# Substitutions at the interface of an antibody Fv with a YcfA family protein

Target, a YcfA family protein: MTKLPNLSGHELARALRRLGYEEDHRTGSHIILRQAASPHRRLTVPDHKEIAKGTLRAVIRQAGLTVEELLGLLE

Starting Fv: VH: QVQLVQSGAEVKKPGSSVKVSCKSSGGSSSRFVISWVRQAPGQGLDWMGGILPSRNLTAYAQKFQGRVTISADIFSNTAYMELNSLTSEDTAVYFCARPGFEGFGNGMAVWGQGTTVTVSS VL: QSALTQPPAVSGTPGQRVTISCSGSDSNFGRLSVNWYQQFPGTAPKLLIYSNNNRPSVVPDRFSGSKSGTSASLAISGLQSEDEAEYYCAARDTFLSRKVFGGGTQLTVL

Computed backbone of the complex, before any changes:
Amino acid sequence: MTKLPNLSGHELARALRRLGYEEDHRTGSHIILRQAASPHRRLTVPDHKEIAKGTLRAVIRQAGLTVEELLGLLE
Amino acid sequence: QVQLVQSGAEVKKPGSSVKVSCKSSGGSSSRFVISWVRQAPGQGLDWMGGILPSRNLTAYAQKFQGRVTISADIFSNTAYMELNSLTSEDTAVYFCARPGFEGFGNGMAVWGQGTTVTVSS
Amino acid sequence: QSALTQPPAVSGTPGQRVTISCSGSDSNFGRLSVNWYQQFPGTAPKLLIYSNNNRPSVVPDRFSGSKSGTSASLAISGLQSEDEAEYYCAARDTFLSRKVFGGGTQLTVL
């Protein structure tokens, strides 16, 4: 079982920029990301100092990533 | 269990190019970063770049910018590093490497055997 | 970008504890993951420590890593003659373009 990293919302958003996600806007304590190119996915990332592991798993799934791929993006 | 097997040694003339292959066996490497690292005789390890094959995302060390191309073929489970405009300073052993089963933090736990590239006239 | 500085050589006798330092000049060094590699002549490097202080299951527990501020350390306790090798630290920043190795430290066991 691959352990999830400890990440802030900003660190996750920065990693996702490598997949073409850019901040579209913010709503409350959340960062809304959108891919500019196909498949034009939309993700909601909590703007927290440390993202809950359940939430991080949901974002990874919504982004179509495995945990191993996320770790590669954080390099 | 995963192994990285690299193509054989090469002797090249200055100004030419070399393309080294790195085939994964015993498991897929497509969702792991494959890094390329070289070592000149008597010198340290020098990171050249890497690729995340599943996303076709590459990164290159600034030192090699414009001369190196890293690619991967997911179907053959093989990564490639091509270095152009060779000089004698490129004489080195070239390694590929990737994270292992304990791949937290992307430490390079699995290494190819190395490919010696000799550049001489 | 970060430059990783290691002493070029360290030595010890069997049974001693030795440490190898790795210093980063990048202001972000404290947030970077540091890995350590062992290399014997004519062979590929071997991962000893990943993410600052984690040890792969195949690596003996007498190898340990630590990190504090702008410095990381590899410690080898109970030094053995087979520990004579070159040791490298490595780190990356949070984006693709900046994975670097330290210059390496030759450990001599006498």
């Amino acid at each position: 079982m691959t352990k999830l990293p400890n990440l802030s919302g900003h660190e996750l958003a920065r990693a996702l920029r490598r997949l073409g996600y850019e901040e579209d806007h913010r709503t409350g304590s959340h960062i809304i990301l959108r891919q500019a190119a196909s498949p034009h996915r939309r993700l909601t990332v909590p703007d927290h100092k440390e993202i809950a592991k359940g939430t991080l798993r949901a974002v990874i799934r919504q982004a179509g990533l495995t945990v191993e791929e996320l770790l590669g993006l954080l390099e | 269990q995963v192994q990285l097997v690299q193509s054989g040694a090469e002797v090249k003339k200055p100004g030419s190019s070399v393309k080294v292959s790195c085939k994964s066996s015993g498991g897929s490497s497509s969702r792991f970063v494959i890094s390329w690292v070289r070592q000149a005789p008597g010198q340290g390890l020098d990171w050249m770049g890497g690729i995340l094959p599943s996303r076709n995302l590459t990164a290159y060390a600034q030192k090699f910018q414009g001369r190196v191309t890293i690619s991967a073929d997911i179907f053959s489970n093989t990564a490639y590093m091509e270095l152009n405009s060779l000089t004698s300073e490129d004489t080195a052993v070239y390694f590929c490497a990737r994270p292992g089963f304990e791949g937290f933090g992307n430490g390079m736990a699995v290494w190819g055997q190395g490919t010696t590239v000799t550049v001489s006239s | 970008q970060s430059a990783l500085t290691q002493p070029p050589a360290v030595s010890g006798t069997p049974g001693q504890r030795v440490t190898i330092s790795c210093s980063g000049s990048d202001s972000n060094f404290g947030r970077l993951s540091v890995n350590w590699y062992q290399q014997f002549p004519g062979t590929a490097p071997k991962l000893l420590i990943y993410s600052n202080n984690n040890r792969p299951s195949v690596v003996p527990d007498r190898f340990s890593g630590s990190k504090s501020g702008t410095s990381a350390s590899l410690a080898i306790s109970g030094l053995q003659s087979e520990d004579e090798a070159e040791y490298y630290c490595a780190a990356r920043d949070t984006f693709l373009s900046r994975k670097v190795f330290g210059g390496g430290t030759q450990l001599t066991v006498l």

The site comprised two helical stretches of the target, one bearing E11, R14, R18 and L19 and the other running from E68 to L74, together with nearby loops and the terminal E75. Residues are numbered sequentially along each chain, without an antibody numbering scheme. All structures and binding effects described here were computed, and none was measured. Each mutant was made from and compared with the reference, the best design up to that point.

## The heavy-chain loops and the target's termini

Heavy-chain V33N with light-chain F95N appeared neutral for predicted binding and was not kept. Heavy-chain N33 lay against target G72 and E75 as valine had, while light-chain position 95 gave up a marginal contact with target R14. Heavy-chain N106 and light-chain R92 also stopped packing against target E75, at no evident net cost.

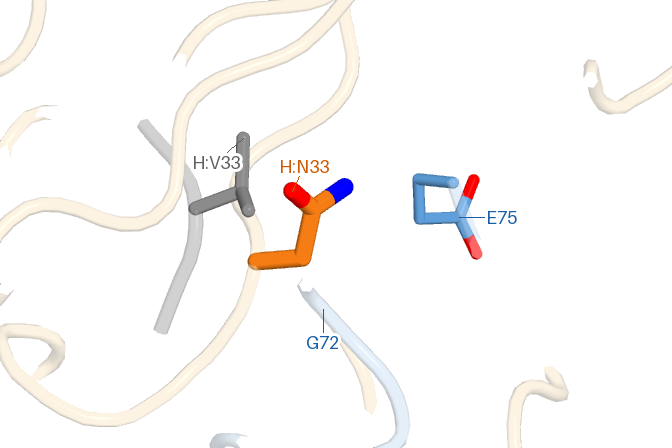
Heavy-chain V33N beside target G72 and E75, with the old side chain gray, the new one orange and target residues blue. Dashes in these pictures mark polar contacts in a single prediction; a bond that most other predictions lack is treated as absent in the text.

Next to the reference, heavy-chain F32I/F104L was predicted to bind worse. Heavy-chain F32 had rested on target E68, and heavy-chain F104 on target T2 and K3. The mutant could not be placed reliably, so a need for either aromatic ring remained an inference.

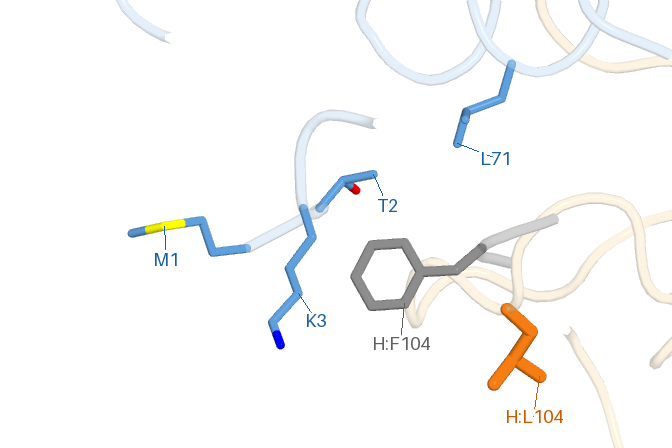
Heavy-chain F104L, overlaid on the reference pose, with target M1, T2, K3 and L71.

Heavy-chain R55P/G103P/N106P impaired modelled binding and left the pose uncertain. Heavy-chain R55 had contacted target L19, hydrogen-bonded to the target G64 backbone and formed a salt bridge with target E69. The glycine had grazed target L71, and the asparagine had met target E75. Proline cannot supply arginine's polar bonds and may also have distorted the loops.

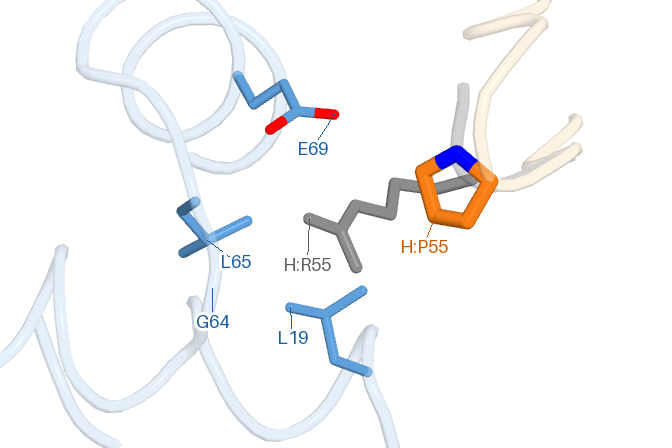
Heavy-chain R55P, overlaid on the reference pose, with target L19, G64, L65 and E69.

Heavy-chain N106S with light-chain S33G appeared to boost predicted binding, and this mutant became the reference. Heavy-chain S106 only brushed target E75, where asparagine had packed, and light-chain position 33 had no stable target contact before or after. The contacts did not explain the gain.

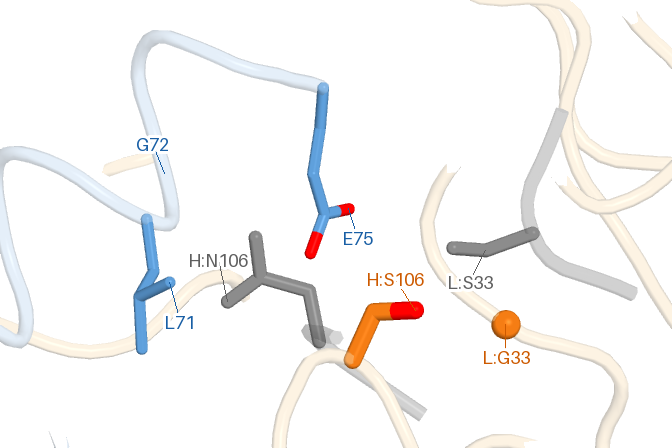
Heavy-chain N106S and light-chain S33G, with target L71, G72 and E75.

## CDR-L1, CDR-H1 and the flanks of the site

Compared with the reference, light-chain R31F/D93E/S97P was predicted to bind far better, and all three substitutions were carried forward. Light-chain R31 had formed a salt bridge with target E11 and a hydrogen bond to the target N6 backbone, whereas phenylalanine lay across target L7, E11 and L74. Light-chain P97 packed against target R18, where serine had only skimmed target E75. Light-chain position 93 still made no lasting contact.

Elsewhere, heavy-chain F104 gained packing with target P5 and L71, and heavy-chain R55 with target E69. Covering nonpolar surface plausibly outweighed the lost polar bonds, although no single substitution could be credited.

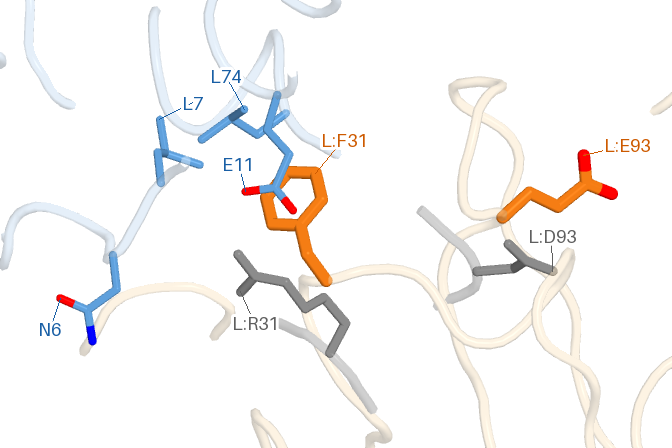
Light-chain R31F/D93E, with target N6, L7, E11 and L74.

Combining heavy-chain R31G with light-chain F95N weakened computed binding. Heavy-chain R31 had covered target T66 and E69, but glycine scarcely reached target E68 and E69. Light-chain N95 kept its predecessor's packing against target R14 and added a backbone hydrogen bond, while light-chain F31 lost target L7. The added bond apparently did not offset the lost packing.

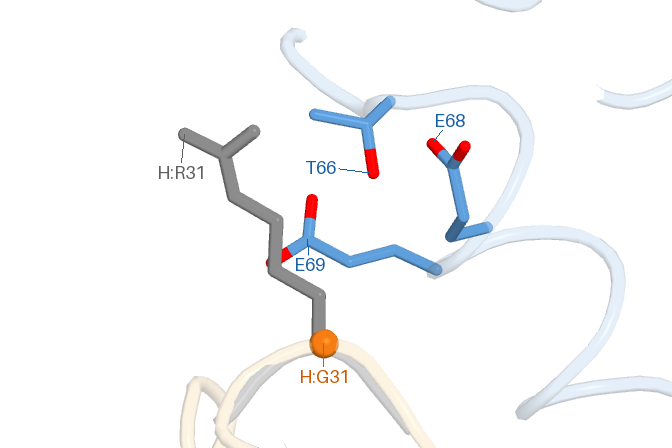
Heavy-chain R31G, with target T66, E68 and E69.

Heavy-chain V33Y/F104E appeared to compromise predicted binding. The tyrosine retained valine's contacts with target G72 and E75, but the glutamate made no steady contact, whereas phenylalanine had covered target P5, L71 and L74. A carboxylate probably suited that nonpolar patch poorly. Packing was also lost between heavy-chain R55 and target E69, and between light-chain L32 and target E75.

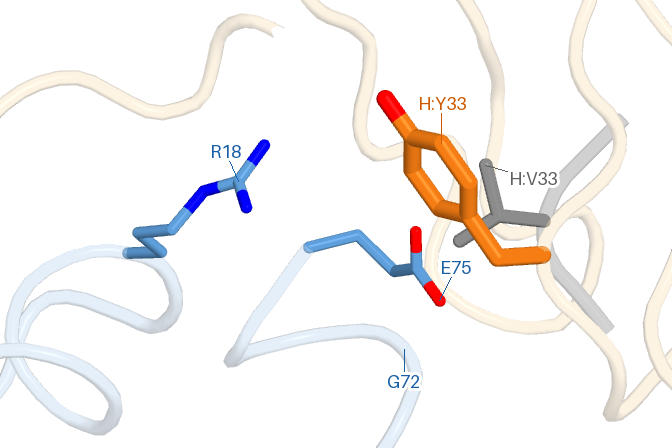
Heavy-chain V33Y, with target R18, G72 and E75.

## CDR-H2 and the light-chain loops around target R18 and E75

Relative to the reference, heavy-chain L57N/T58S with light-chain P97V was expected to bind far worse. Heavy-chain L57 and light-chain P97 had both leaned on target R18, which heavy-chain T58 touched lightly. No dependable pose emerged, but the substitutions may have disturbed nonpolar packing along that arginine's side chain.

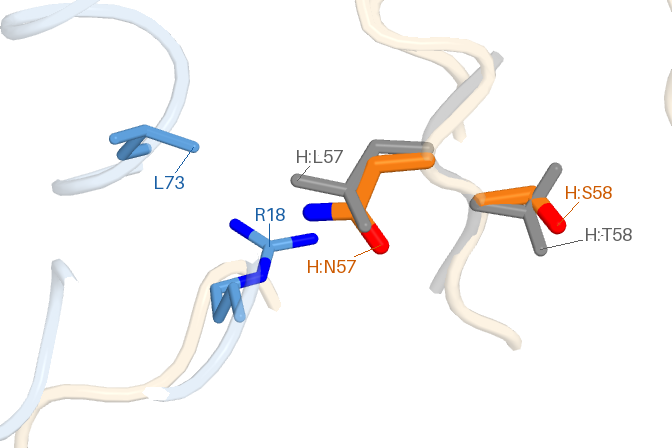
Heavy-chain L57N/T58S, overlaid on the reference pose, with target R18 and L73.

Heavy-chain L52Y/S54D with light-chain P97Y severely impaired modelled binding. The leucine had sat against target G72, the serine had hydrogen-bonded to target E69, and the proline had met target R18. The mutant's placement was uncertain, though crowding by the tyrosines and repulsion between aspartate and target E69 were both plausible.

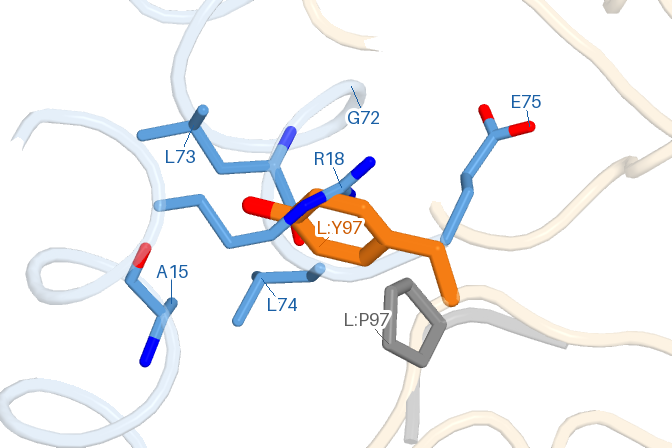
Light-chain P97Y, overlaid on the reference pose, with target A15, R18 and G72 through E75.

Light-chain F31R/K99S appeared to compromise predicted binding greatly and gave no trustworthy pose. It removed both the ring covering target L7, E11 and L74 and the lysine that formed a salt bridge with target E75. Either loss could have contributed.

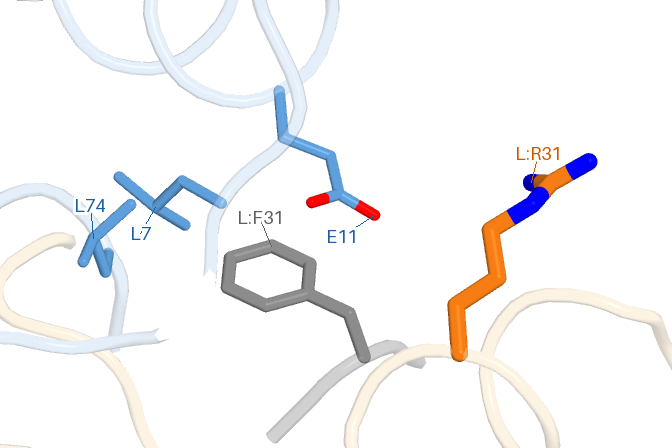
Light-chain F31R, overlaid on the reference pose, with target L7, E11 and L74.

Next to the reference, heavy-chain F32I/L52N/L57Y was computed to bind far worse. The original residues had packed against target E68, G72 and R18, respectively. Their shapes and nonpolar character may have mattered, but the mutant could not be positioned well enough to tell.

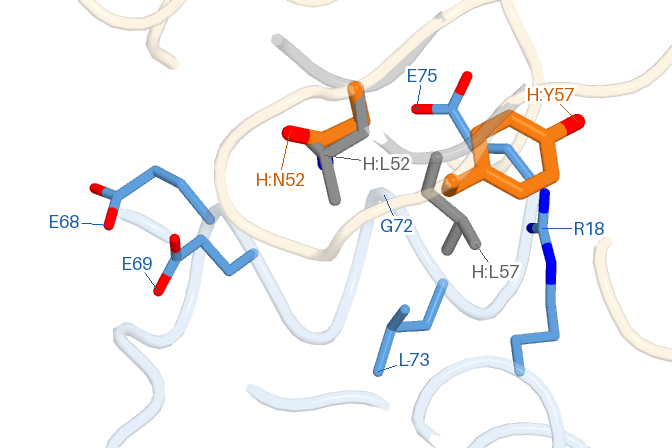
Heavy-chain L52N/L57Y, overlaid on the reference pose, with target R18, E68, E69, G72, L73 and E75.

Light-chain P97S/K99S brought a large drop in predicted binding. The salt bridge from light-chain position 99 to target E75 disappeared and the pose shifted, with light-chain S97 making a backbone hydrogen bond to target E69 in place of proline's contact with target R18. Heavy-chain V33, R55 and L57 lost their packing against target G72, E69 and R18, respectively. One or both original CDR-L3 residues may therefore have helped orient the whole Fv.

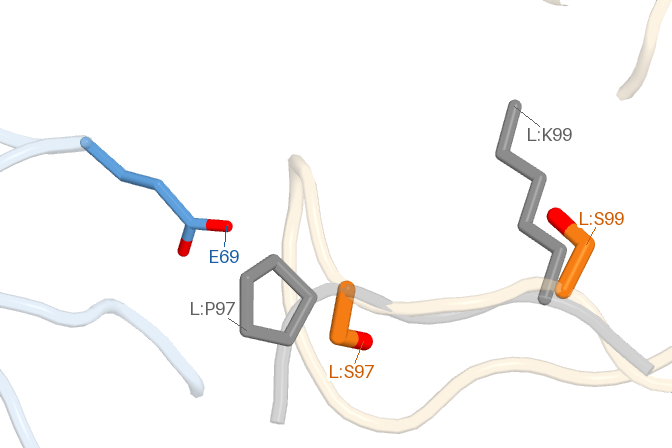
Light-chain P97S/K99S with target E69, the reference overlaid on the mutant's pose.

## Target E69 and the surrounding leucines

Heavy-chain S54T with light-chain F31R/P97S appeared to weaken modelled binding sharply. Threonine preserved the hydrogen bond to target E69. Light-chain R31 exchanged the ring's packing for a salt bridge with target E11, and light-chain S97 replaced proline's packing with a hydrogen bond to target R18. Light-chain F95 gained target L74, but heavy-chain R31 lost target E69 and light-chain L32 lost target E75. This suggested that polar bonds were a poor replacement for the packing of light-chain F31 and P97, taken together.

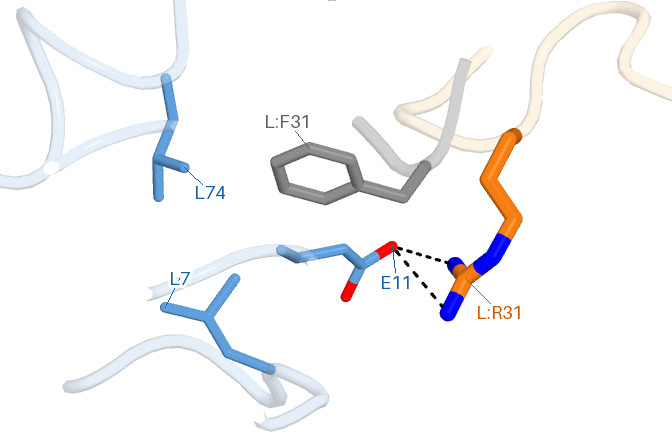
Light-chain F31R, with target L7, E11 and L74.

Against the reference, heavy-chain R31H with light-chain R92G was predicted to bind far worse. Histidine kept contact with target E69 and hydrogen-bonded to it, but no longer reached target T66. Light-chain R92, despite lying near the like-charged target R18, had packed against target E75 and hydrogen-bonded to the backbone of target L74 and E75. Glycine did none of this, possibly loosening the hold on the target's C terminus. Heavy-chain L52, R55 and F104 also lost packing against target G72, E69 and P5, respectively.

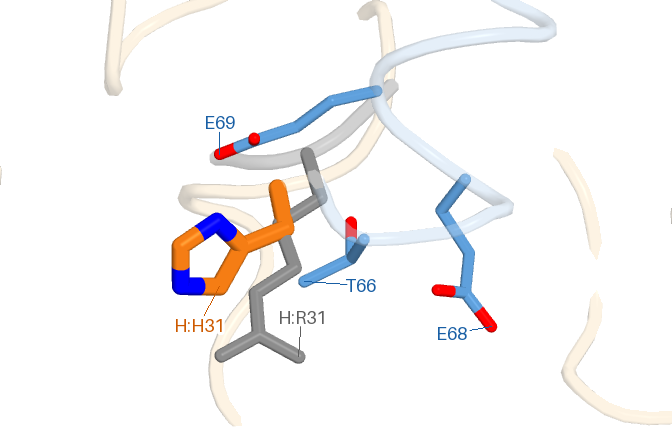
Heavy-chain R31H, with target T66, E68 and E69.

Heavy-chain S54A/R55L with light-chain F95L greatly impaired computed binding. The hydrogen bond and salt bridge to target E69 were lost, as was the bond to the target G64 backbone, although heavy-chain L55 settled against target L65, E69 and L73. Light-chain L95 hardly reached target R14, heavy-chain F32 lost target E68, and light-chain F31 lost target L7. Around target E69, nonpolar contact seemed unable to replace polar pairing.

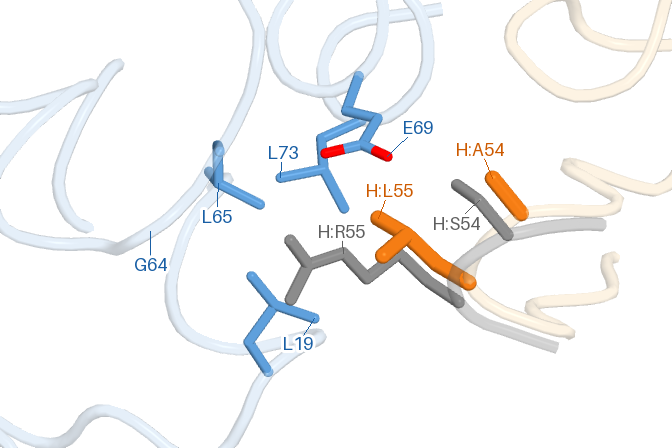
Heavy-chain S54A/R55L, with target L19, G64, L65, E69 and L73.

Heavy-chain L52K/R55N appeared to compromise predicted binding severely, and its pose was unresolved. Lysine put a charge where leucine had fitted against target G72, while the short, neutral asparagine could not reproduce arginine's salt bridge with target E69. A positive charge elsewhere in the loop was apparently not enough.

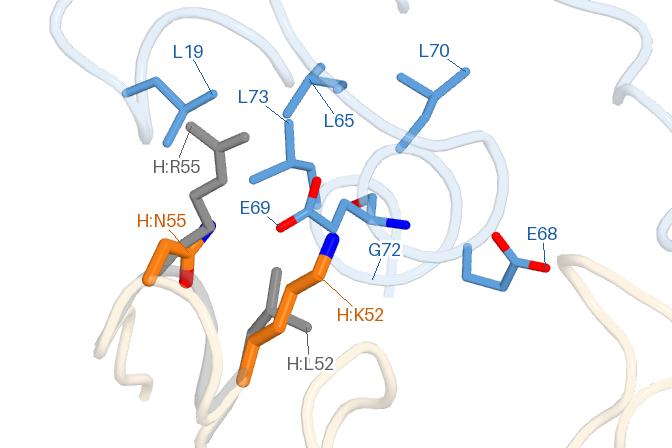
Heavy-chain L52K/R55N, overlaid on the reference pose, with target residues including L19, E69 and G72.

Compared with the reference, heavy-chain R55H/F104L with light-chain P97S was expected to bind far worse. No reliable placement was obtained. A mostly uncharged histidine would pair less well than arginine with target E69, leucine might cover less of target P5, L71 and L74, and serine might forgo proline's packing against target R18.

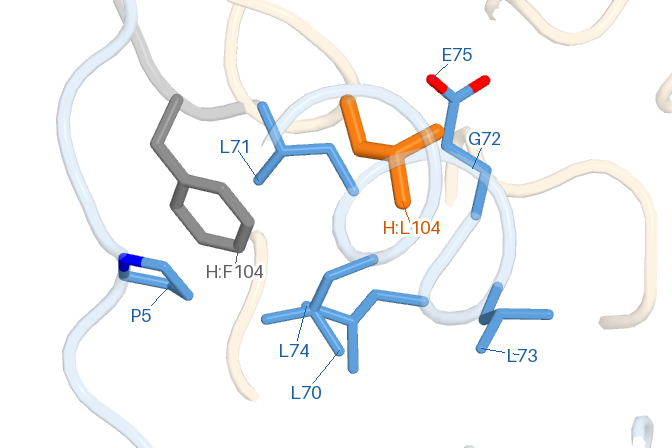
Heavy-chain F104L, overlaid on the reference pose, with target P5 and L70 through E75.

## The whole interface

The best design carried heavy-chain N106S and light-chain R31F/S33G/D93E/S97P. It was predicted to bind far better than the starting Fv, with moderate confidence in the modelled interface.

Final Fv: VH: QVQLVQSGAEVKKPGSSVKVSCKSSGGSSSRFVISWVRQAPGQGLDWMGGILPSRNLTAYAQKFQGRVTISADIFSNTAYMELNSLTSEDTAVYFCARPGFEGFGSGMAVWGQGTTVTVSS VL: QSALTQPPAVSGTPGQRVTISCSGSDSNFGFLGVNWYQQFPGTAPKLLIYSNNNRPSVVPDRFSGSKSGTSASLAISGLQSEDEAEYYCAARETFLPRKVFGGGTQLTVL

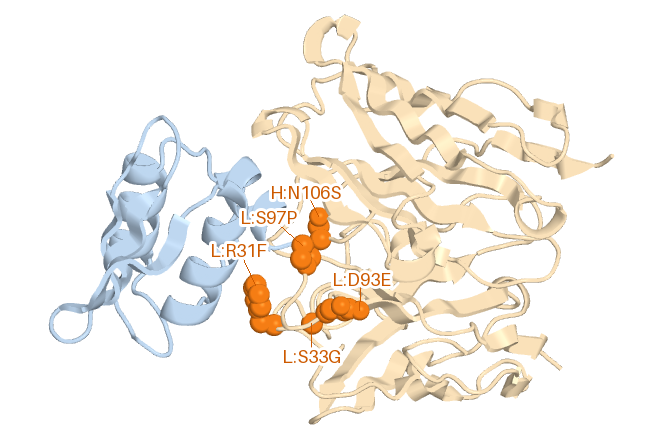
The final complex, with the target pale blue, the Fv pale orange and side chains that differ from the start shown as orange spheres.

Because substitutions always came in groups, preferences at individual positions remained inferences. The predictions favored aromatic rings over the target's nonpolar surface, with light-chain F31 on target L7 and L74 and heavy-chain F104 on target P5, L71 and L74. They also favored nonpolar packing by heavy-chain L57 and light-chain P97 against target R18, heavy-chain L52 against target G72, heavy-chain F32 against target E68 and light-chain F95 against target R14.

Target E69 and E75 were best served by hydrogen-bond donors and positive charge: heavy-chain S54 and R55 for the former, with heavy-chain R31 packed alongside, and light-chain R92 and K99 for the latter. The predictions disfavored mutants that removed these basic side chains, replaced light-chain F31, light-chain P97 or heavy-chain F104 with polar residues, or brought proline or bulky tyrosine into the contact positions of CDR-H2.